# A minibinder for a bacterial single-stranded DNA-binding protein

A proline in a loop marked one edge of the binding site on the target, the single-stranded DNA-binding protein of Corynebacterium. From there the site ran across strands to a helix.

Target sequence: MPLPMINSDFRAAAMPNLKQISCKDGTLATVLEVRVAASNRRFNTRTQAWEDGDRLFIDVEYFGDDGAVLVGKIATGTQLYISGELRLHEWKNKDGETRSKHSIKARKLRPLVEFPTFNGSPAGAGYVVPKSSANDEPPF

Starting binder, 68 residues: SRYAFNQIKQLSPRIAILFLRSYLENAMTREIQSLLREMEADKDRSPAAMRMIRMIRRELEIRRRAAQ

In silico complex, binder last:
């Protein structure tokens, strides 16, 4: 059974991070990491208005060679089209404990550069995004 | 800003320069000014660091002239 594919629009929930990792052939590869958000909207028949619904925050890893160029085009609030596989990423932290998170391994990552809509603030300005401590971050 | 400075410090010089080029095309002027302060305050005076400082100064000058 193959992993589920995600093909959807998101917004960057934070500034992206670009990392370099060593490959077996001795070359360096880049990984663009970015936390993204999506929410459903529900129509309230009582108020006749659209309301924010459930929210999703998920980390995305992109391994394409153009990651260094793409990372400069992304800021908090940037709309992103993402195509990739939903997967469980596991690693061991500094204390040797196994940690995991669901993430999207992106095949395509396409920022939409908009003229200033002045980030209307994440709809979740009062929403606290769970954040891993440095001990819980993947080494990569 | 501190974000861009931190990115630059953890990347190899070649990749840091690619990141900086793209960042300068898209960042707000005040963020670029903050990055310059961080880079100038840093003790790294390698050729790559000095090249990046020159790139940042040039971008700010271009923007300053465009605002006239």
């Amino acid at each position: 059974m193959p992993l589920p594919m995600i093909n959807s629009d998101f917004r960057a929930a934070a500034m992206p991070n670009l990392k370099q990792i060593s490959c077996k052939d001795g070359t360096l590869a880049t990984v663009l990491e970015v936390r993204v958000a999506a929410s459903n909207r529900r129509f309230n028949t009582r108020t006749q208005a659209w309301e924010d619904g459930d929210r999703l925050f998920i980390d995305v890893e992109y391994f394409g060679d153009d990651g260094a160029v793409l990372v400069g085009k992304i800021a908090t609030g940037t709309q992103l089209y993402i195509s990739g596989e939903l997967r469980l990423h596991e690693w061991k932290n500094k204390d040797g404990e196994t940690r995991s998170k669901h993430s999207i391994k992106a095949r395509k990552l396409r920022p939409l550069v908009e003229f200033p809509t002045f980030n209307g603030s994440p709809a979740g300005a009062g929403y606290v995004v769970p954040k891993s401590s440095a001990n819980d971050e993947p080494p990569f | 800003s501190r974000y861009a400075f931190n990115q630059i410090k953890q990347l190899s010089p070649r990749i840091a320069i690619l990141f900086l080029r793209s960042y300068l095309e898209n960042a707000m002027t005040r963020e670029i000014q903050s990055l310059l302060r961080e880079m100038e305050a840093d003790k790294d005076r390698s050729p790559a660091a000095m090249r990046m400082i020159r790139m940042i100064r040039r971008e700010l000058e271009i923007r300053r002239r465009a605002a006239q």

Every structure and binding outcome here came from computation, and none was measured.

At the start, the binder's first helix and the following loop lay along target residues Met15 to Gln20, while its second helix reached target Val69 to Lys73. All changes were to the binder. Each mutant was made from, and compared with, the best design so far, called the incumbent.

## 1. Leu18Tyr and Ser22His

What this pair did to predicted binding was reduce it sharply. In the binder's second helix, Leu18 had only grazed target Ala68, whereas Ser22 had rested on target Val69 and hydrogen-bonded to its backbone. The mutant had no reliable pose. Histidine may have been too bulky for that close approach, though the tyrosine could also have contributed.

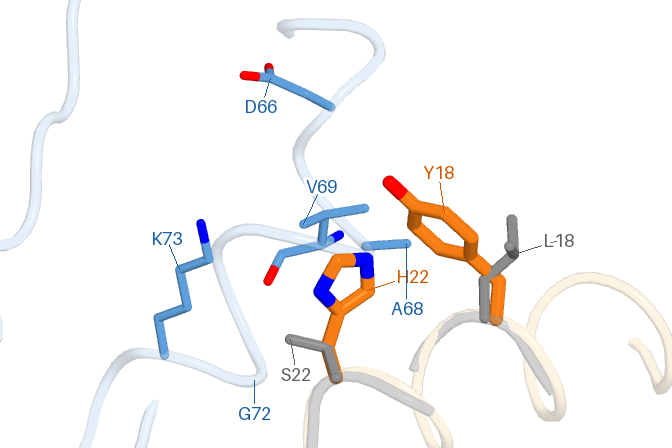
Ser22His and Leu18Tyr laid onto the earlier pose, with old side chains gray, new ones orange and target residues, including Ala68 and Val69, blue. Dashes in these pictures mark polar contacts in a single prediction; the text goes by what most predictions agree on, which may be fewer bonds.

## 2. Tyr23Met

Tyr23Met was predicted to weaken binding. The tyrosine, in the second helix, had merely brushed target Gly72, yet the mutant could not be placed with confidence. So faint a contact did not explain the loss.

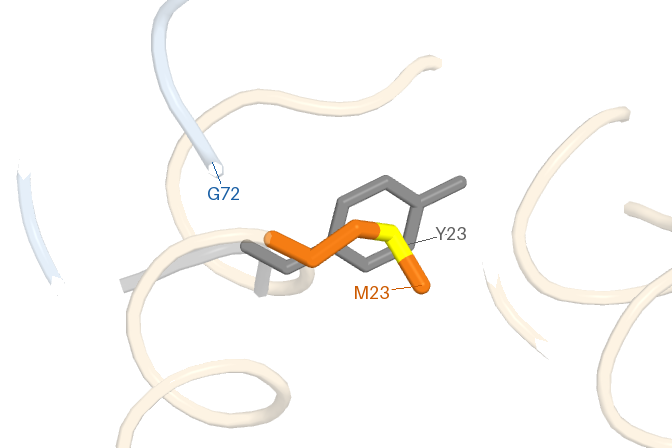
Tyr23Met beside target Gly72.

## 3. Asn26Arg and Ile56Leu

Swapped into the incumbent, these changes impaired modelled binding. Binder Asn26 had hydrogen-bonded to the backbone of target Gly72 and leaned on target Lys73, while Ile56, in the binder's fourth helix, had no lasting contact. No dependable complex emerged. Arginine may have been unwelcome beside a positive lysine, but its effect was not isolated.

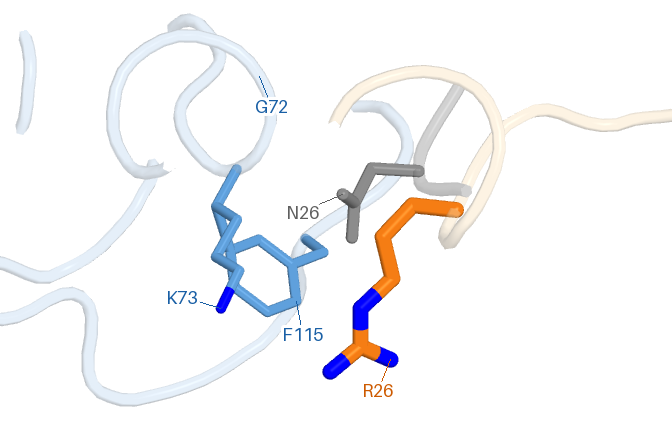
Asn26Arg near target Gly72, Lys73 and Phe115.

## 4. Leu11Asn and Ser22His

With these changes built in, the target was expected to find the binder a far looser partner. Leu11, in the binder's loop, had nestled against target Leu18 and Gln20, a role poorly suited to polar asparagine. Histidine again removed the serine's hydroxyl. Either could have accounted for the uncertain pose.

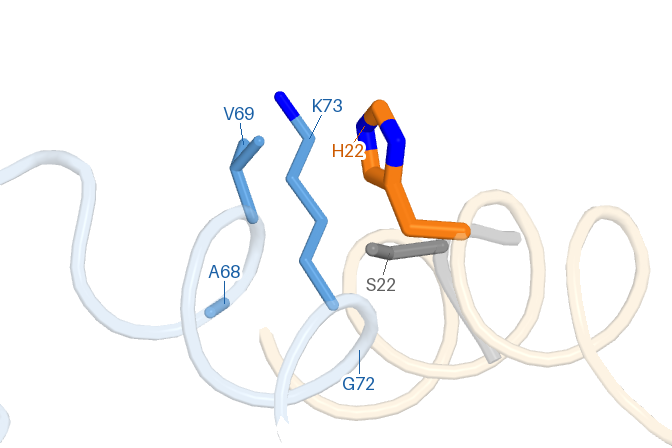
Ser22His near target Ala68, Val69, Gly72 and Lys73.

## 5. Tyr3Trp

Tyr3Trp did essentially nothing to predicted binding. In the first helix, tryptophan covered target Met15 and Pro16 and hydrogen-bonded to the proline's backbone, just as tyrosine had. Both offer a flat aromatic face and a hydrogen-bond donor, which probably made them interchangeable here. The change was not kept.

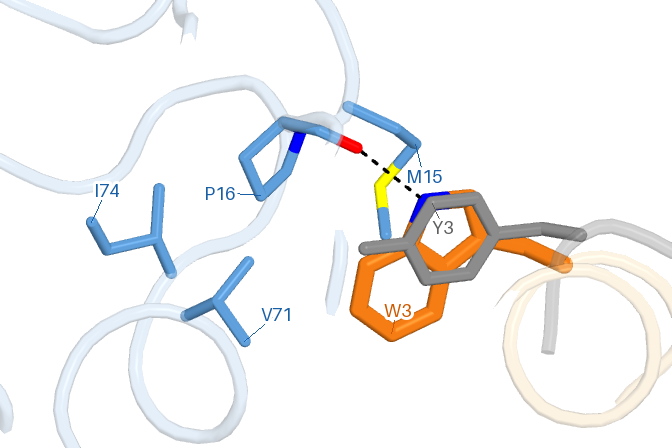
Tyr3Trp with target Met15, Pro16, Val71 and Ile74.

## 6. Gln10Lys

Gln10Lys was predicted to leave binding about the same. This first-helix glutamine had hydrogen-bonded to target Asn17. Lysine preserved that bond and also reached the backbone of target Leu18 as the pose shifted. The added contact brought no clear benefit, and the incumbent stayed.

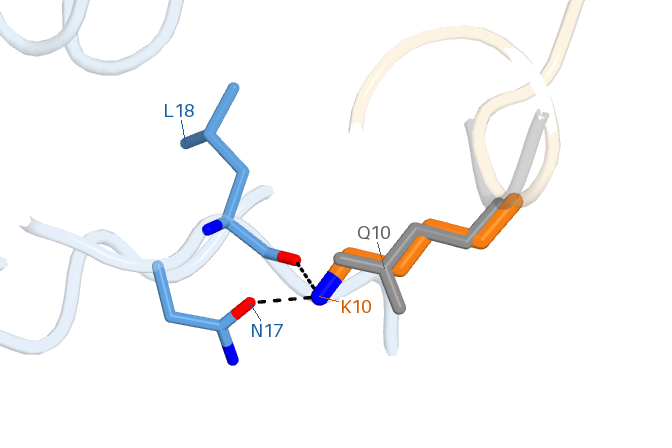
Gln10Lys with target Asn17 and Leu18, the old binder laid onto the new pose.

## 7. Tyr3Lys

Placed in the incumbent, Tyr3Lys severely impaired computed binding. The ring that had covered target Met15 and Pro16 was gone, and no trustworthy pose remained. Lysine can donate hydrogen bonds too, so the loss suggested that the broad aromatic surface mattered.

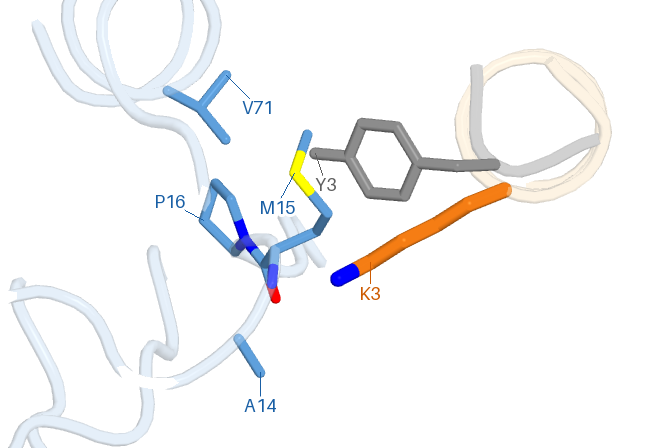
Tyr3Lys laid onto the earlier pose, near target Met15 and Pro16.

## 8. Leu11His and Phe19Tyr

These changes made the binder a much looser partner in the prediction. Binder Leu11 had lain against target Leu18 and Gln20, and Phe19, in the second helix, against target Val71. Both replacements brought polar groups to largely nonpolar contacts, a plausible cost, but the mutant's placement was unresolved and neither was tested alone.

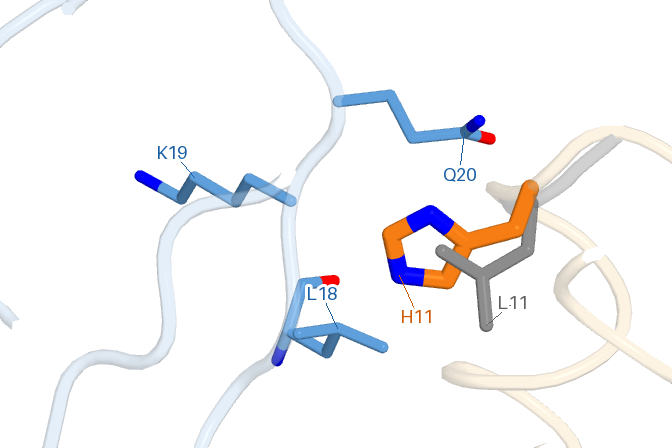
Leu11His laid onto the earlier pose, near target Leu18, Lys19 and Gln20.

## 9. Tyr23Thr

The effect of Tyr23Thr on predicted binding was negligible. Threonine gave up the glancing contact with target Gly72, so the ring appeared dispensable. Why methionine had fared worse here was not evident from the contacts. The starting design remained the incumbent.

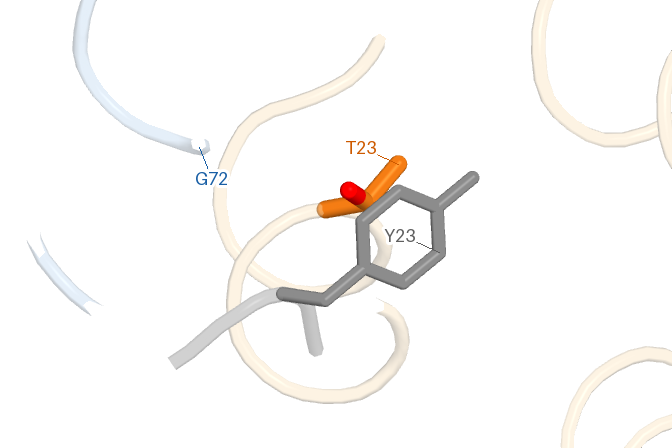
Tyr23Thr with target Gly72.

## 10. Tyr3Trp and Gln10Lys

Together, Tyr3Trp and Gln10Lys were predicted to strengthen binding greatly. The tryptophan retained the contacts with target Met15 and Pro16, while the lysine bonded to target Asn17 and added the backbone of target Leu18. Each had done the same alone without benefit, so the contacts did not explain the gain. The pose shifted, and perhaps the larger ring fitted better in the new arrangement. This mutant became the incumbent.

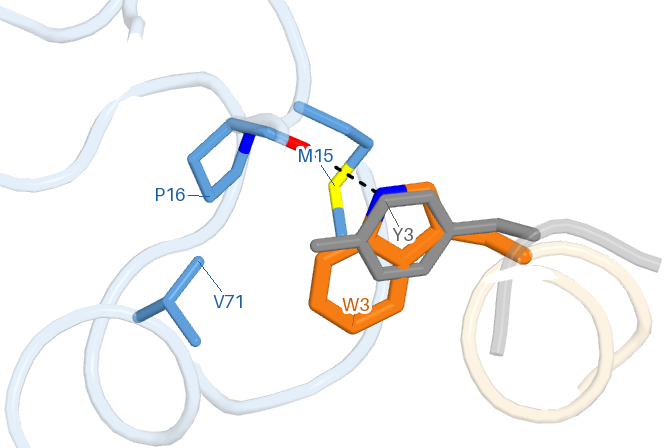
Tyr3Trp with target Met15, Pro16 and Val71.

## 11. Trp3Met and Ser12Pro

Introduced into the new incumbent, this pair badly impaired modelled binding. Methionine removed the ring and donor facing target Pro16. In the binder's loop, Ser12 had hydrogen-bonded to target Gln20 through both backbone and side chain, and proline has neither an amide hydrogen nor a hydroxyl. Either loss might have explained why no convincing pose was found.

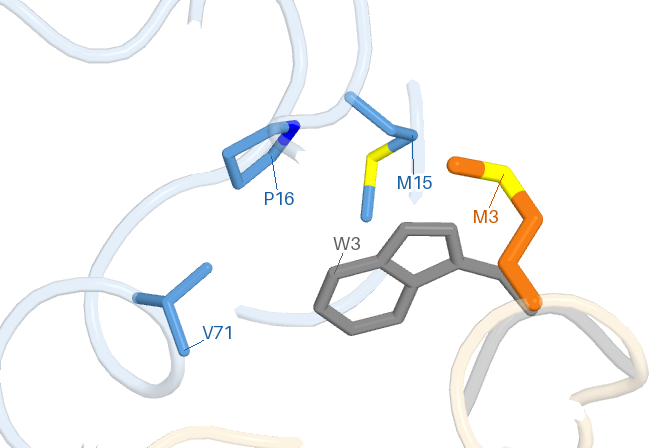
Trp3Met laid onto the earlier pose, near target Met15, Pro16 and Val71.

## 12. Leu11Gln and Glu31Met

Carrying these changes, the binder was expected to be a far weaker partner. Its Glu31, in the third helix, had made no consistent contact, so the likelier cause was losing the leucine against target Leu18 and Gln20. The pose was again uncertain. Every polar replacement of binder Leu11 had fared poorly, though always alongside another change.

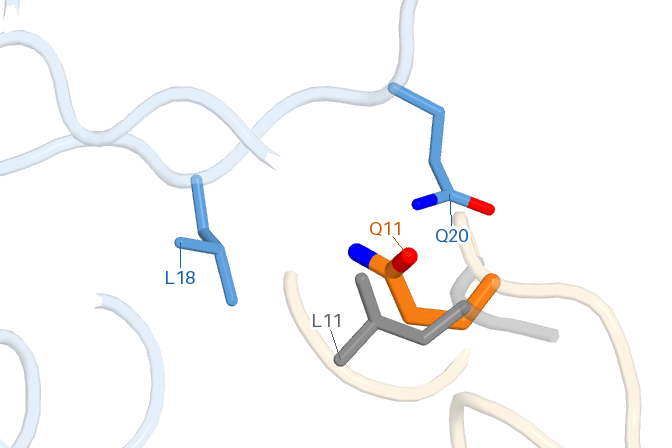
Leu11Gln near target Leu18 and Gln20.

## 13. Ile62Arg

What Ile62Arg did to predicted binding was improve it. Neither residue at this fourth-helix position steadily touched the target, although the pose shifted. Direct contacts thus offered no explanation, and an indirect effect on the binder's fold or charge was only a possibility. The change was carried forward with Trp3 and Lys10.

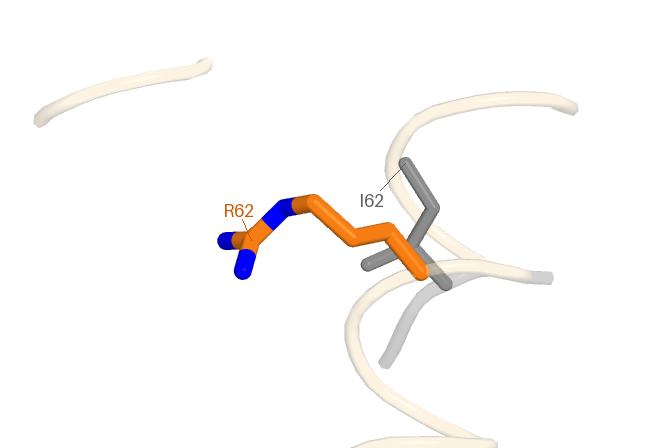
Ile62Arg, with no target residue near enough to be drawn.

## 14. Lys10Trp and Asn26Gln

This pair was predicted to weaken binding greatly. Binder Lys10 had hydrogen-bonded to target Asn17 and Leu18, which a rigid indole would probably struggle to reproduce. Binder Asn26 by now simply rested on target Lys73, and glutamine lengthened that side chain. The mutant could not be positioned reliably, and the two effects were not separated.

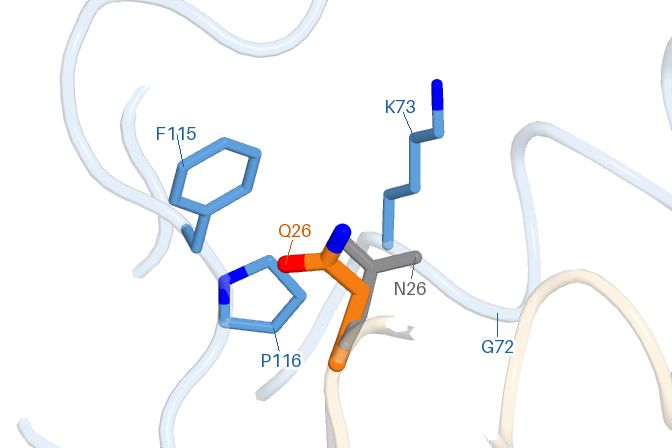
Asn26Gln near target Gly72, Lys73, Phe115 and Pro116.

## 15. Ile15Lys and Ala27Leu

Swapped into the incumbent, these changes strongly impaired computed binding. Ile15, in the binder's second helix, had sat against target Gln20 and Thr30, whereas its loop residue Ala27 had no regular partner. Trading a compact hydrophobic group for a long, charged one seemed the likelier problem, though no secure pose was available to show it.

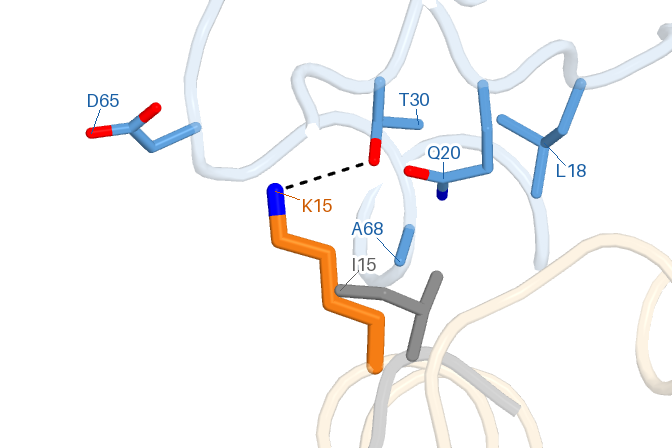
Ile15Lys among target residues including Gln20 and Thr30.

## 16. Asn26Leu

Given Asn26Leu, the target was expected to find the binder a looser partner. Leucine lay against target Lys73 just as asparagine had, so no lost contact accounted for the decline. A small polar amide may simply have suited that charged neighbour better.

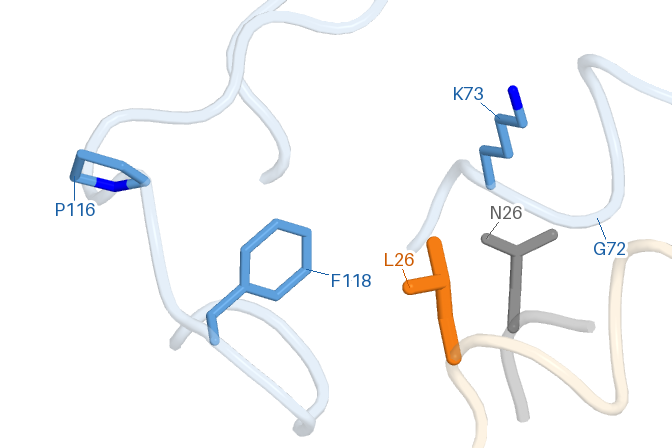
Asn26Leu with target Gly72, Lys73, Pro116 and Phe118.

## 17. Trp3Tyr

The reversion Trp3Tyr reduced predicted binding sharply. In this incumbent, tryptophan reached target Val71 as well as Met15 and Pro16. Tyrosine kept the loop contacts and the hydrogen bond but missed the valine, which probably contributed to the loss. Two residues that had been equivalent in the starting design were far apart once the binder carried Lys10 and Arg62.

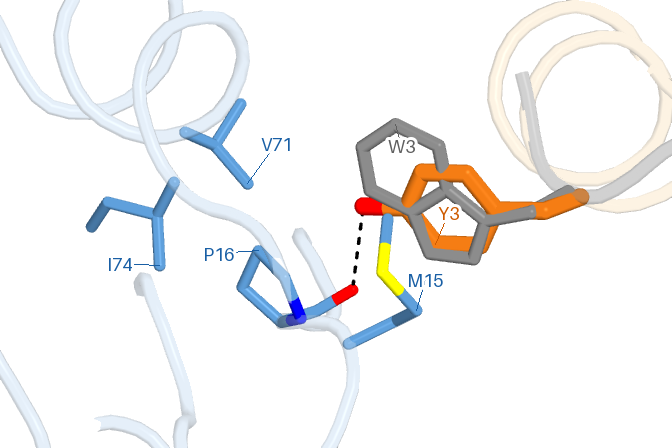
Trp3Tyr with target Met15, Pro16, Val71 and Ile74.

## 18. Trp3Ile and Lys10Trp

These changes were predicted to weaken binding severely. Isoleucine's side chain could not donate a hydrogen bond to target Pro16 and was probably too short to span target Met15 and Val71. The lysine that had bonded to target Asn17 and Leu18 was also gone, and the complex was left poorly defined.

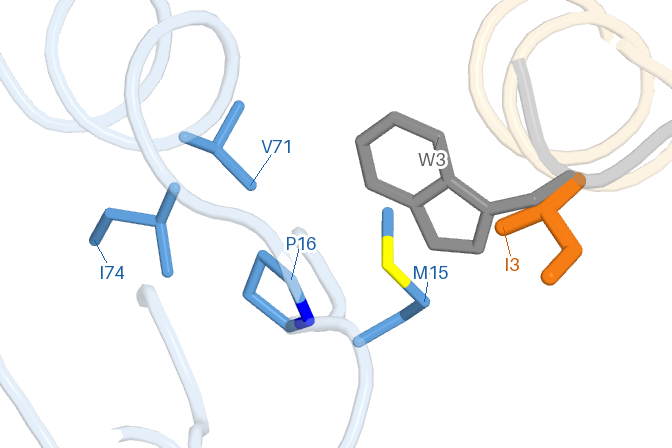
Trp3Ile laid onto the earlier pose, near target Met15, Pro16 and Val71.

## 19. Ile15Tyr and Asn26Lys

Added to the incumbent, this pair greatly impaired modelled binding. Tyrosine kept the contacts with target Gln20 and Thr30 and gained target Ala68, while lysine only skimmed target Lys73. Crowding by the ring or repulsion between the lysines could have been responsible. Touching more of the target did not ensure a better outcome.

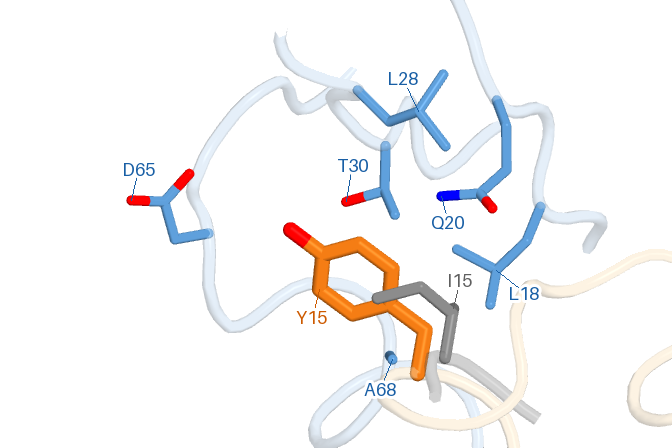
Ile15Tyr among target residues including Gln20, Thr30 and Ala68.

## The final design and what the target favored

The best design overall was mutant 13, which carried Tyr3Trp, Gln10Lys and Ile62Arg. Its interface was modelled with confidence, and its predicted binding was far better than the start's.

Final sequence: SRWAFNQIKKLSPRIAILFLRSYLENAMTREIQSLLREMEADKDRSPAAMRMIRMIRRELERRRRAAQ

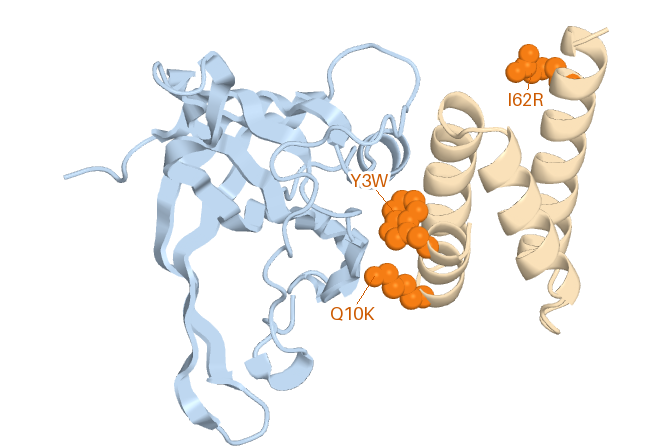
The whole final complex, with the target pale blue, the binder pale orange and side chains that differ from the start as orange spheres.

The predictions favored tryptophan at binder position 3, spanning target Met15, Pro16 and Val71, paired with lysine at position 10, bonding to target Asn17 and Leu18. Neither had helped alone. Away from the interface, arginine was preferred to isoleucine at position 62, for unclear reasons.

The binder's other nonpolar contacts came from Leu11, Ile15 and Phe19. Its small polar residues Ser12, Ser22 and Asn26 met target Gln20, Val69 and Lys73, respectively. Apart from Asn26, these were changed only in pairs, so their individual importance remained an inference. Binder Gln7 also hydrogen-bonded to target Asn17 and Leu18 but was never varied.

On that evidence, the predictions favored avoiding nonaromatic residues at position 3, tryptophan at 10, polar groups at 11 and 19, proline at 12, methionine at 23, and larger or charged side chains at 15, 22 and 26.